# Designing a minibinder for a cyclophilin-like domain

How does a small protein grip a surface made largely of β-strands? Backbone groups there need hydrogen-bond partners, while nonpolar and charged side chains lie close together and ask for different neighbors. This is the problem posed by our target, the cyclophilin-like domain-containing protein from Ruminococcus difficilis.

Target sequence: MLQMKIGETSVQVEWEDNESVQALRELCFGQPLTIRMSMYGSFEQVGAIGEKLPRNDRQTTTSAGDIVLYSGSNIVIFYGSNNWSYTRLDR

Starting binder, 67 residues: DDLSNVPSKDFTVTIFEIPDDDEAALAAYRKNAARLLGLGLVRLKDGSVVAVLVVEVDGKIRKVYLN

This is the structural model for those sequences.
């Protein structure tokens, strides 16, 4: 089961059941994946995974706390709403 | 794209797998894990911008300032 730490804080995430999340589990199998996050806009944080994951992008309106895959290669965590083409990673 | 060059402090996210059958590790993680409510930005008095993690712990909202 995938787990996430943001900084030094462990957070509970309800992960989606899709190919993207499964690929992320496989990437993290045996060793943690560390992603450096930086701001993009005033409402989202973006970090490169270092690998391309399978994606099924859909027009998505986000809310605070949502976690999505952007362009197959970036994790995005939201503090606000955006409407763009993403693959959801959490429910 | 005009927001793509706004400077902010970076922070780290770590993603890792606990095997589904490792019940003790999963229970220990859930005991210490906070419920994620959001991840936002705050401008400090010195003008720097830092991320703020908003979580719920024991029914209370907490804000954690990320470096």
């Amino acid at each position: 089961m995938l787990q996430m730490k943001i900084g030094e804080t462990s957070v509970q995430v309800e992960w989606e059941d899709n190919e993207s999340v499964q690929a992320l589990r496989e990437l993290c199998f045996g060793q943690p994946l560390t992603i450096r996050m930086s701001m993009y806009g005033s409402f989202e944080q973006v970090g490169a995974i270092g690998e391309k994951l399978p994606r099924n992008d859909r027009q998505t309106t986000t809310s605070a706390g949502d976690i999505v895959l952007y362009s197959g290669s970036n994790i995005v965590i939201f503090y606000g709403s955006n409407n763009w083409s993403y693959t959801r990673l959490d429910r | 794209d005009d927001l793509s060059n706004v400077p902010s402090k970076d922070f780290t996210v770590t993603i890792f797998e606990i095997p589904d059958d490792d019940e003790a590790a999963l229970a220990a993680y859930r005991k210490n894990a906070a419920r994620l409510l959001g991840l936002g930005l705050v401008r400090l008095k010195d003008g720097s911008v830092v991320a703020v993690l908003v979580v719920e712990v024991d029914g209370k909202i907490r804000k954690v300032y990320l470096n």

All structures and binding effects here are computed, not measured. Mutations always belong to the binder, and each variant is made from, and compared with, the best design so far.

## 1. F11L and L39E

Q: Phe11, in the binder's first strand, packs against target Ile6, Met37 and Gln45; Leu39, in its second, meets target Gln45 and Ile77. Is the F11L/L39E variant worse at binding?

A: Yes, it is predicted to be far worse. Leucine keeps the phenylalanine's partners, but glutamate touches only target Tyr79. Charge may suit this partly nonpolar patch poorly.

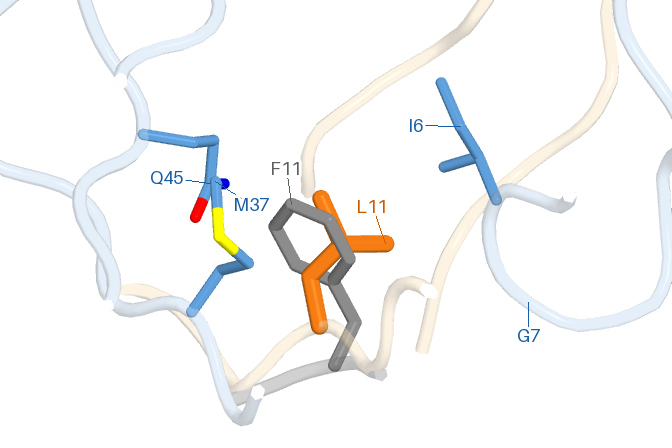
F11L beside target Ile6, Met37 and Gln45, with the old side chain gray, the new one orange and target residues blue. Here and below, any dashes link polar atoms that lie close in one sampled model; only those that persist from model to model count as bonds in the text.

## 2. Y29D and A34F

Q: Tyr29, on the binder's helix, touches target Gln3 and Ser10 and hydrogen-bonds to the Met4 and Val11 backbone. Binder Ala34 pairs with target Ser10 and Gln12. Does Y29D/A34F improve binding?

A: No, modelled binding weakens. Phenylalanine adds target Thr9, but aspartate reaches only Gln3, probably being too short for tyrosine's hydrogen bonds.

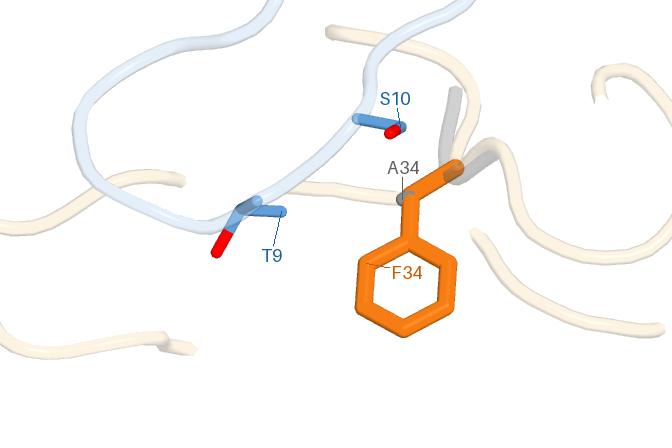
A34F beside target Thr9 and Ser10.

## 3. F11L and A33Y

Q: Binder Phe11 lies against target Ile6, Met37 and Gln45, and binder Ala33 against target Ser10, Val11 and Gln12. Would F11L/A33Y leave binding unaffected?

A: No, predicted binding drops. Tyrosine hydrogen-bonds to target Gln3 but leaves Val11, and leucine stops packing against target Met37. Either mutation could be responsible.

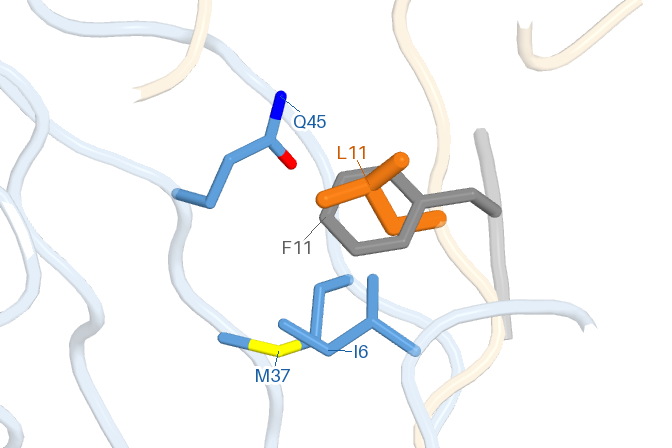
F11L with target Ile6, Met37 and Gln45.

## 4. I15K and D20E

Q: Binder Ile15 nestles among target Met4, Leu24 and Cys28, and binder Asp20 forms a salt bridge with target Arg25. Is I15K/D20E a worse binder?

A: Yes, far worse in the model, and the binder shifts position. Lysine moves to target Lys5 and Pro32, while glutamate finds no lasting partner. The nonpolar cluster probably rejects a charge.

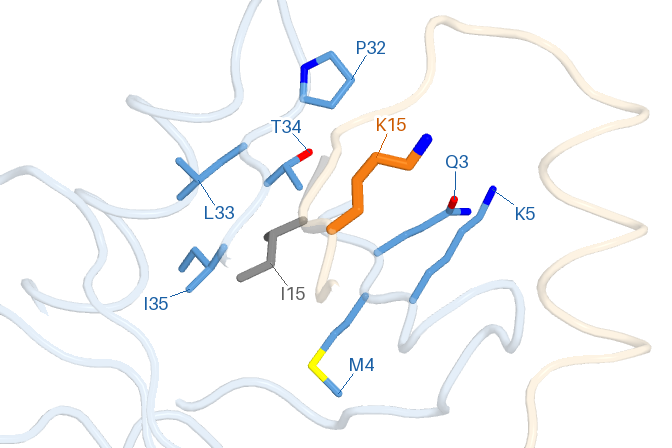
I15K near target Met4, Lys5 and Pro32.

## 5. L41Y and V54L

Q: Binder Leu41 touches target Met39 and Ser42, while binder Val54 has no consistent target partner. Does L41Y/V54L improve binding?

A: No, the prediction is roughly neutral, so the starting design stays. Neither position changes partners, suggesting that a ring fits at 41 but adds little.

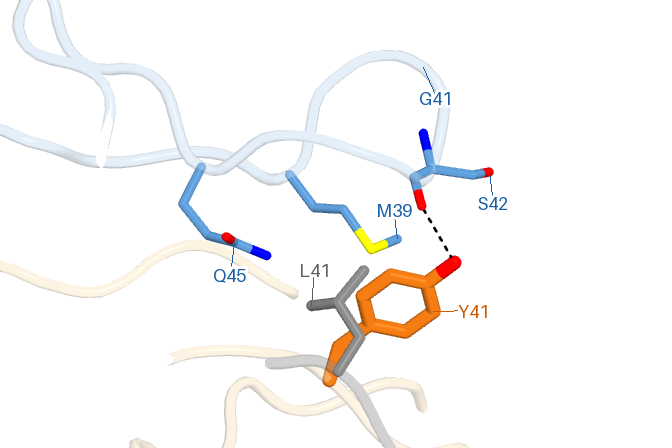
L41Y beside target Met39 and Ser42.

## 6. V13A and G40K

Q: Binder Val13 packs against target Met4, Ile6 and Met37, and binder Gly40 grazes target Tyr79. Is it true that V13A/G40K leaves binding unaffected?

A: No, predicted binding rises, and both mutations carry forward. Alanine keeps target Met37 and the backbone bond to Ile35, while lysine still only grazes Tyr79. A smaller side chain might let the strand settle, though neither mutation is tested alone.

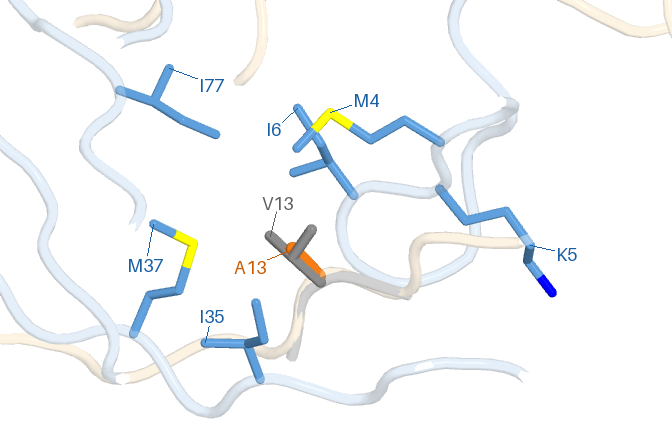
V13A among target Met4, Ile6, Ile35 and Met37.

## 7. T12I and E17L

Q: Binder Thr12 touches target Thr34. Binder Glu17 forms a salt bridge with target Arg25 and hydrogen-bonds to the Met1 and Leu2 backbone. Is T12I/E17L worse than the best design so far?

A: Yes, computed binding is weaker. Isoleucine meets target Arg36, and leucine packs without glutamate's polar bonds, a plausible source of the loss.

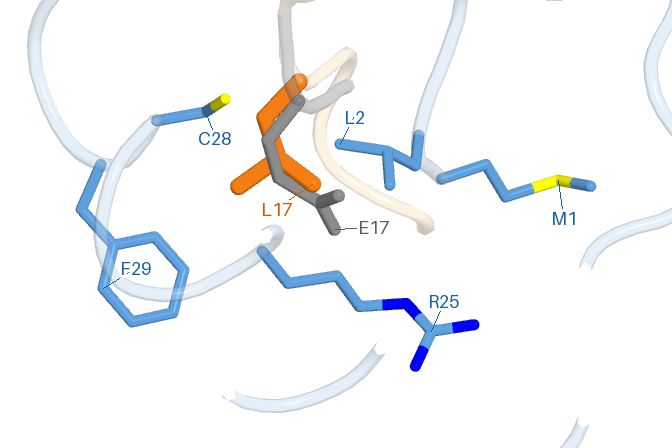
E17L beside target Met1, Arg25 and Phe29.

## 8. E17W, A34T and L66V

Q: Binder Glu17, Ala34 and Leu66 engage target Arg25, Ser10 and Ile6, respectively. Does E17W/A34T/L66V improve binding?

A: No, it is expected to weaken it. Threonine adds a hydrogen bond to target Ser10 and valine keeps Ile6, but tryptophan offers only packing. Bulk seems a poor substitute for the salt bridge.

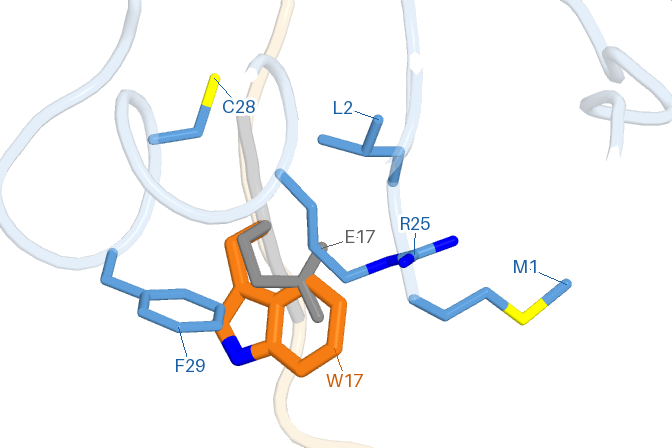
E17W beside target Arg25, Cys28 and Phe29.

## 9. F11D and L39F

Q: Binder Phe11 covers target Ile6, Met37 and Gln45, and binder Leu39 now meets target Ile77 and Tyr79. Would F11D/L39F leave binding unchanged?

A: No, predicted binding falls sharply. Aspartate retains just the backbone bond to target Met37, and the new phenylalanine trades Ile77 for Gln45. Lost nonpolar packing is the likely cost.

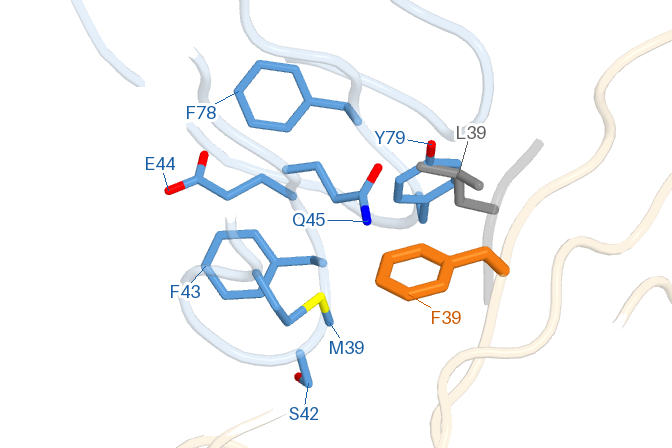
L39F near target Gln45 and Tyr79.

## 10. L26Q and L53F

Q: Binder Leu26 brushes target Met1 and Gln3; Leu53, in the binder's third strand, rests on target Ile6 and Thr9. Is L26Q/L53F worse at binding?

A: Yes, much worse by prediction. Glutamine packs against target Met1, and phenylalanine keeps only Ile6. The ring may crowd its neighbors, since binder Leu39 and Leu41 also lose contacts.

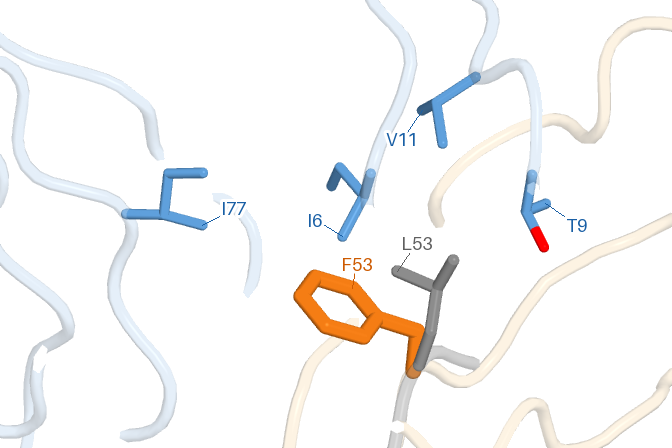
L53F near target Ile6 and Thr9.

## 11. T12D and I15L

Q: Binder Thr12 lies against target Thr34, and binder Ile15 against target Met4, Leu24 and Cys28. Does T12D/I15L improve binding?

A: Yes, modelled binding improves, and both mutations are kept. Aspartate gains a salt bridge with target Arg36, while leucine exchanges Cys28 for Trp15. Charge pairing and a better nonpolar fit could each contribute.

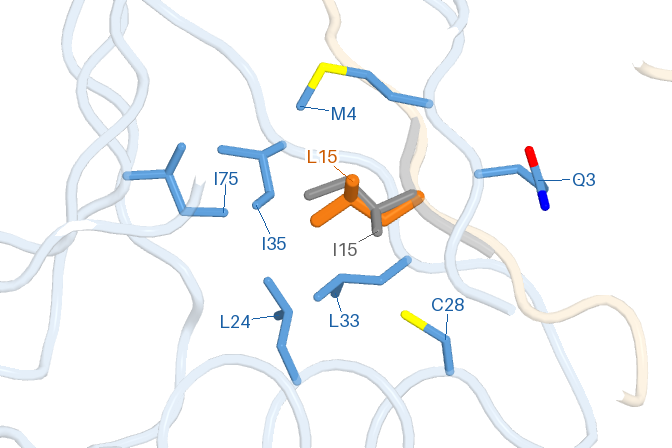
I15L among target Met4, Leu24 and Cys28.

## 12. L26Y and Y29T

Q: Binder Leu26 touches target Met1, and binder Tyr29 hydrogen-bonds to target Met4 and Val11. Is it true that L26Y/Y29T leaves binding unaffected?

A: No, predicted binding declines. The new tyrosine keeps target Met1, but threonine scarcely reaches Gln3. As with aspartate, a short residue at 29 apparently cannot span the gap.

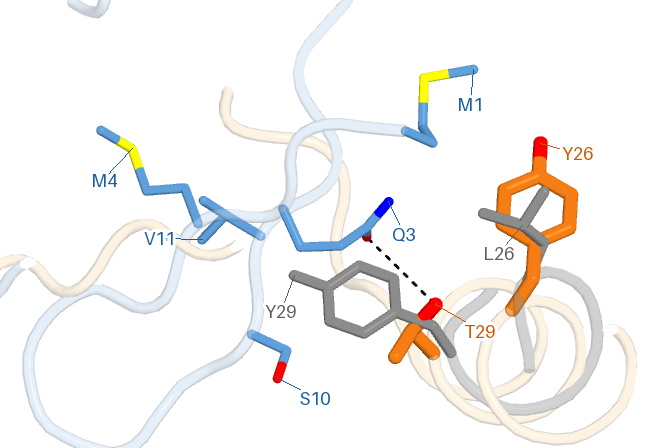
Y29T and L26Y near target Met1, Gln3, Met4 and Val11.

## 13. D10Y, F16L and A51I

Q: Binder Asp10 meets target Arg36 and Ser38, binder Phe16 meets target Gln3 and Pro32, and binder Ala51 meets target Tyr79. Is D10Y/F16L/A51I a worse binder?

A: No, the two are comparable in the model, and the variant is set aside. Most packing partners persist, with leucine swapping target Gln3 for Gln31, so these positions seem tolerant.

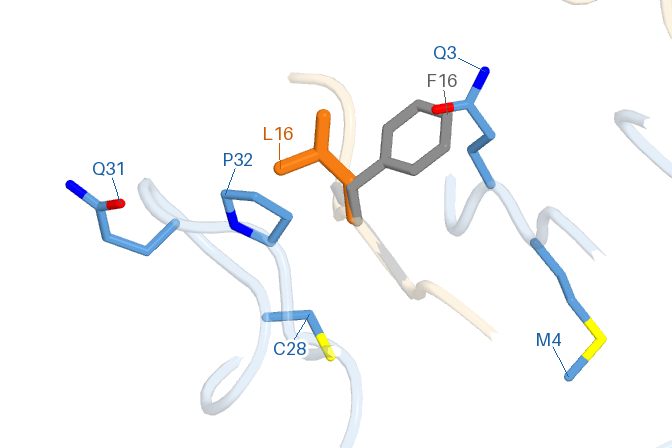
F16L beside target Gln3, Gln31 and Pro32.

## 14. D12T and A13V

Q: Binder Asp12 pairs with target Arg36, and binder Ala13 touches target Met37. Does restoring the starting residues with D12T/A13V improve binding?

A: No, computed binding worsens. Valine regains target Met4, but threonine loses the salt bridge. This supports binder Asp12, Ala13 or both, without separating them.

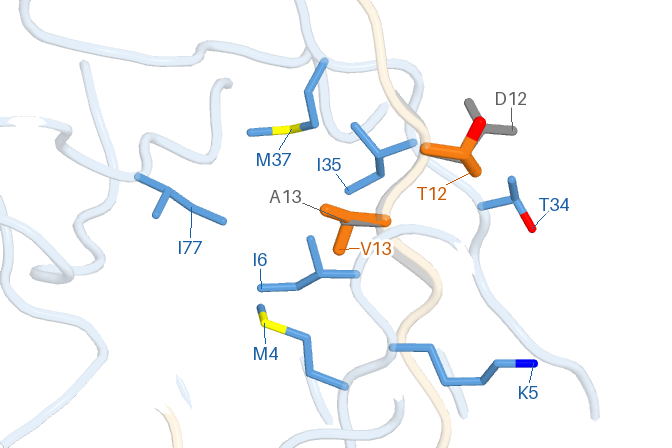
A13V and D12T near target Met4, Thr34 and Met37.

## 15. A51F and L53S

Q: Binder Ala51 touches target Tyr79, and binder Leu53 touches target Ile6 and Thr9. Would A51F/L53S leave binding unaffected?

A: No, a large drop is predicted. Phenylalanine adds target Met39 and Gln45, while serine loses hold of the target. Lost packing at Ile6, crowding by the ring, or both may be to blame.

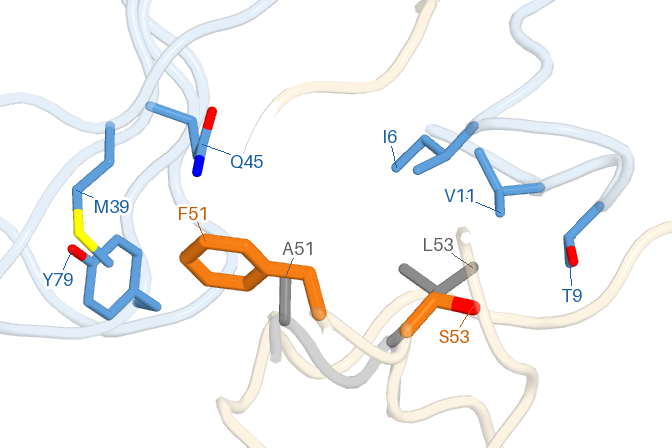
A51F and L53S near target Ile6, Thr9, Met39 and Tyr79.

## 16. D2E, A51P and V57K

Q: Binder Ala51 sits against target Tyr79, while binder Asp2 and Val57 lack stable target contacts. Is D2E/A51P/V57K worse than the best design so far?

A: No, it is predicted to bind better, and all three mutations carry forward. Proline keeps target Tyr79 and the other two still lack partners, so the contacts do not explain the gain.

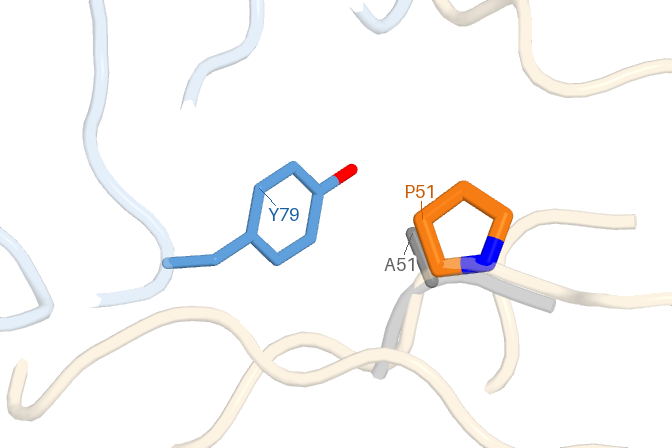
A51P beside target Tyr79.

## 17. T14V and R30E

Q: Binder Thr14 hydrogen-bonds to target Thr34, and binder Arg30 skims target Met1 and Gln12. Does T14V/R30E improve binding?

A: No, the modelled effect is about neutral, and neither is kept. Valine packs against target Thr34 and retains backbone pairing with Lys5, while glutamate skims Met1. The threonine hydroxyl appears dispensable.

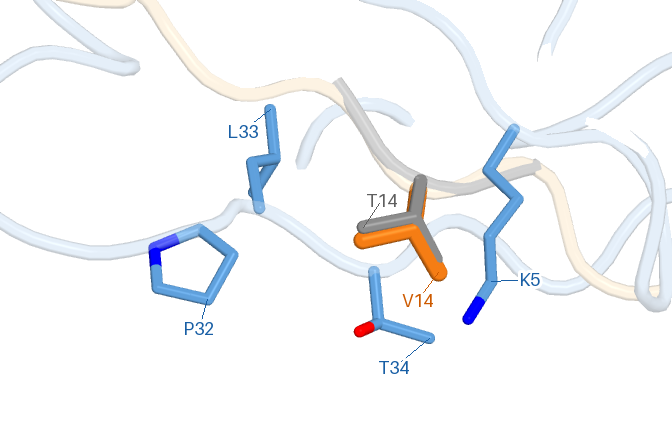
T14V beside target Lys5 and Thr34.

## 18. D12Y, L15M and L39R

Q: Binder Asp12 pairs with target Arg36; binder Leu15 contacts target Leu2, Met4, Trp15 and Leu24; binder Leu39 contacts target Ile77 and Tyr79. Would D12Y/L15M/L39R leave binding unchanged?

A: No, predicted binding drops. Tyrosine forfeits the salt bridge, methionine trades target Leu2 and Trp15 for Ile35 and Ile75, and arginine leaves Ile77 for the Ser42 backbone. Any of these could contribute.

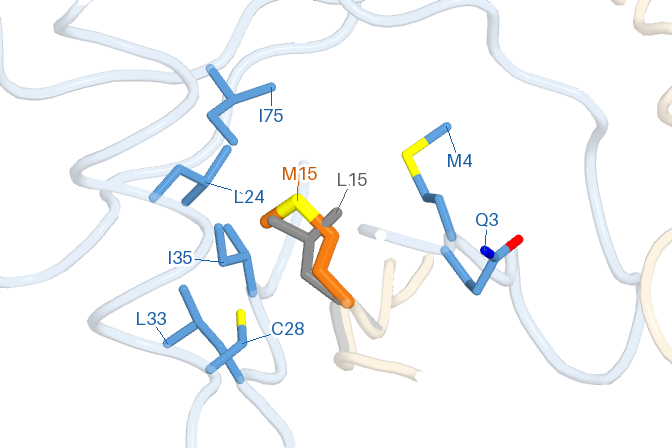
L15M among target Met4, Leu24, Ile35 and Ile75.

## 19. E17Q and L26F

Q: Binder Glu17 forms its salt bridge with target Arg25, and binder Leu26 touches target Met1. Is E17Q/L26F worse at binding?

A: Yes, it is computed to be worse. Phenylalanine keeps target Met1, and glutamine packs much like glutamate, yet target Arg25 loses its bridges to binder positions 17 and 20. The similar shape suggests that charge matters.

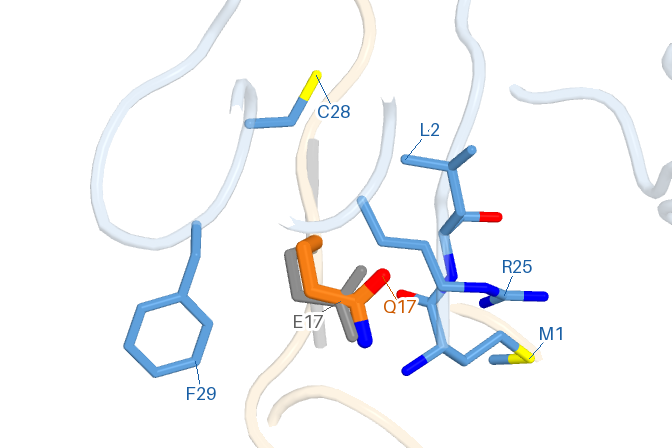
E17Q beside target Met1, Arg25 and Cys28.

## What this target wants

The best design overall is variant 16, which carries D2E, T12D, V13A, I15L, G40K, A51P and V57K. It is predicted to bind far better than the start, with a confidently modelled interface.

Final sequence: DELSNVPSKDFDATLFEIPDDDEAALAAYRKNAARLLGLKLVRLKDGSVVPVLVVEKDGKIRKVYLN

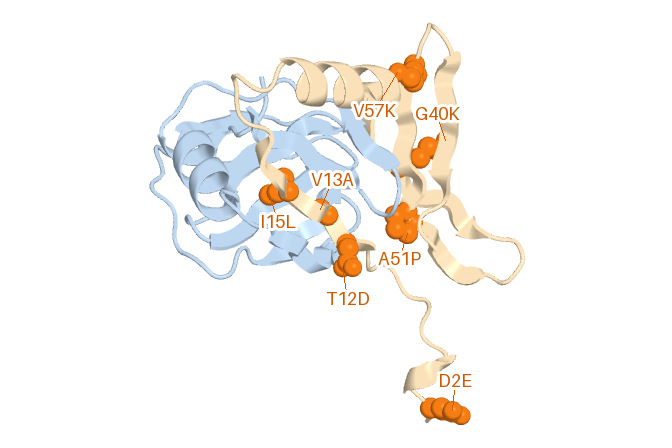
The final complex, with the target pale blue, the binder pale orange and side chains that differ from the start as orange spheres.

The predictions favor a binder strand, residues 11 to 18, that pairs with target backbone on both sides. Along it they favor nonpolar Phe11 against target Ile6 and Met37, small Ala13, and Leu15 in the cluster around target Met4 and Leu24. Acidic residues at binder positions 12 and 17 complement target Arg36 and Arg25. Elsewhere, the favored binder keeps Tyr29 for its reach to the target backbone, and Leu39 and Leu53 to cover target Ile77 and Ile6.

Since mutations come in groups, these preferences remain inferences. The predictions argue against charge at binder positions 11, 15 or 39, a neutral residue at 17, a short one at 29, and either a bulky ring or a small polar side chain at 53.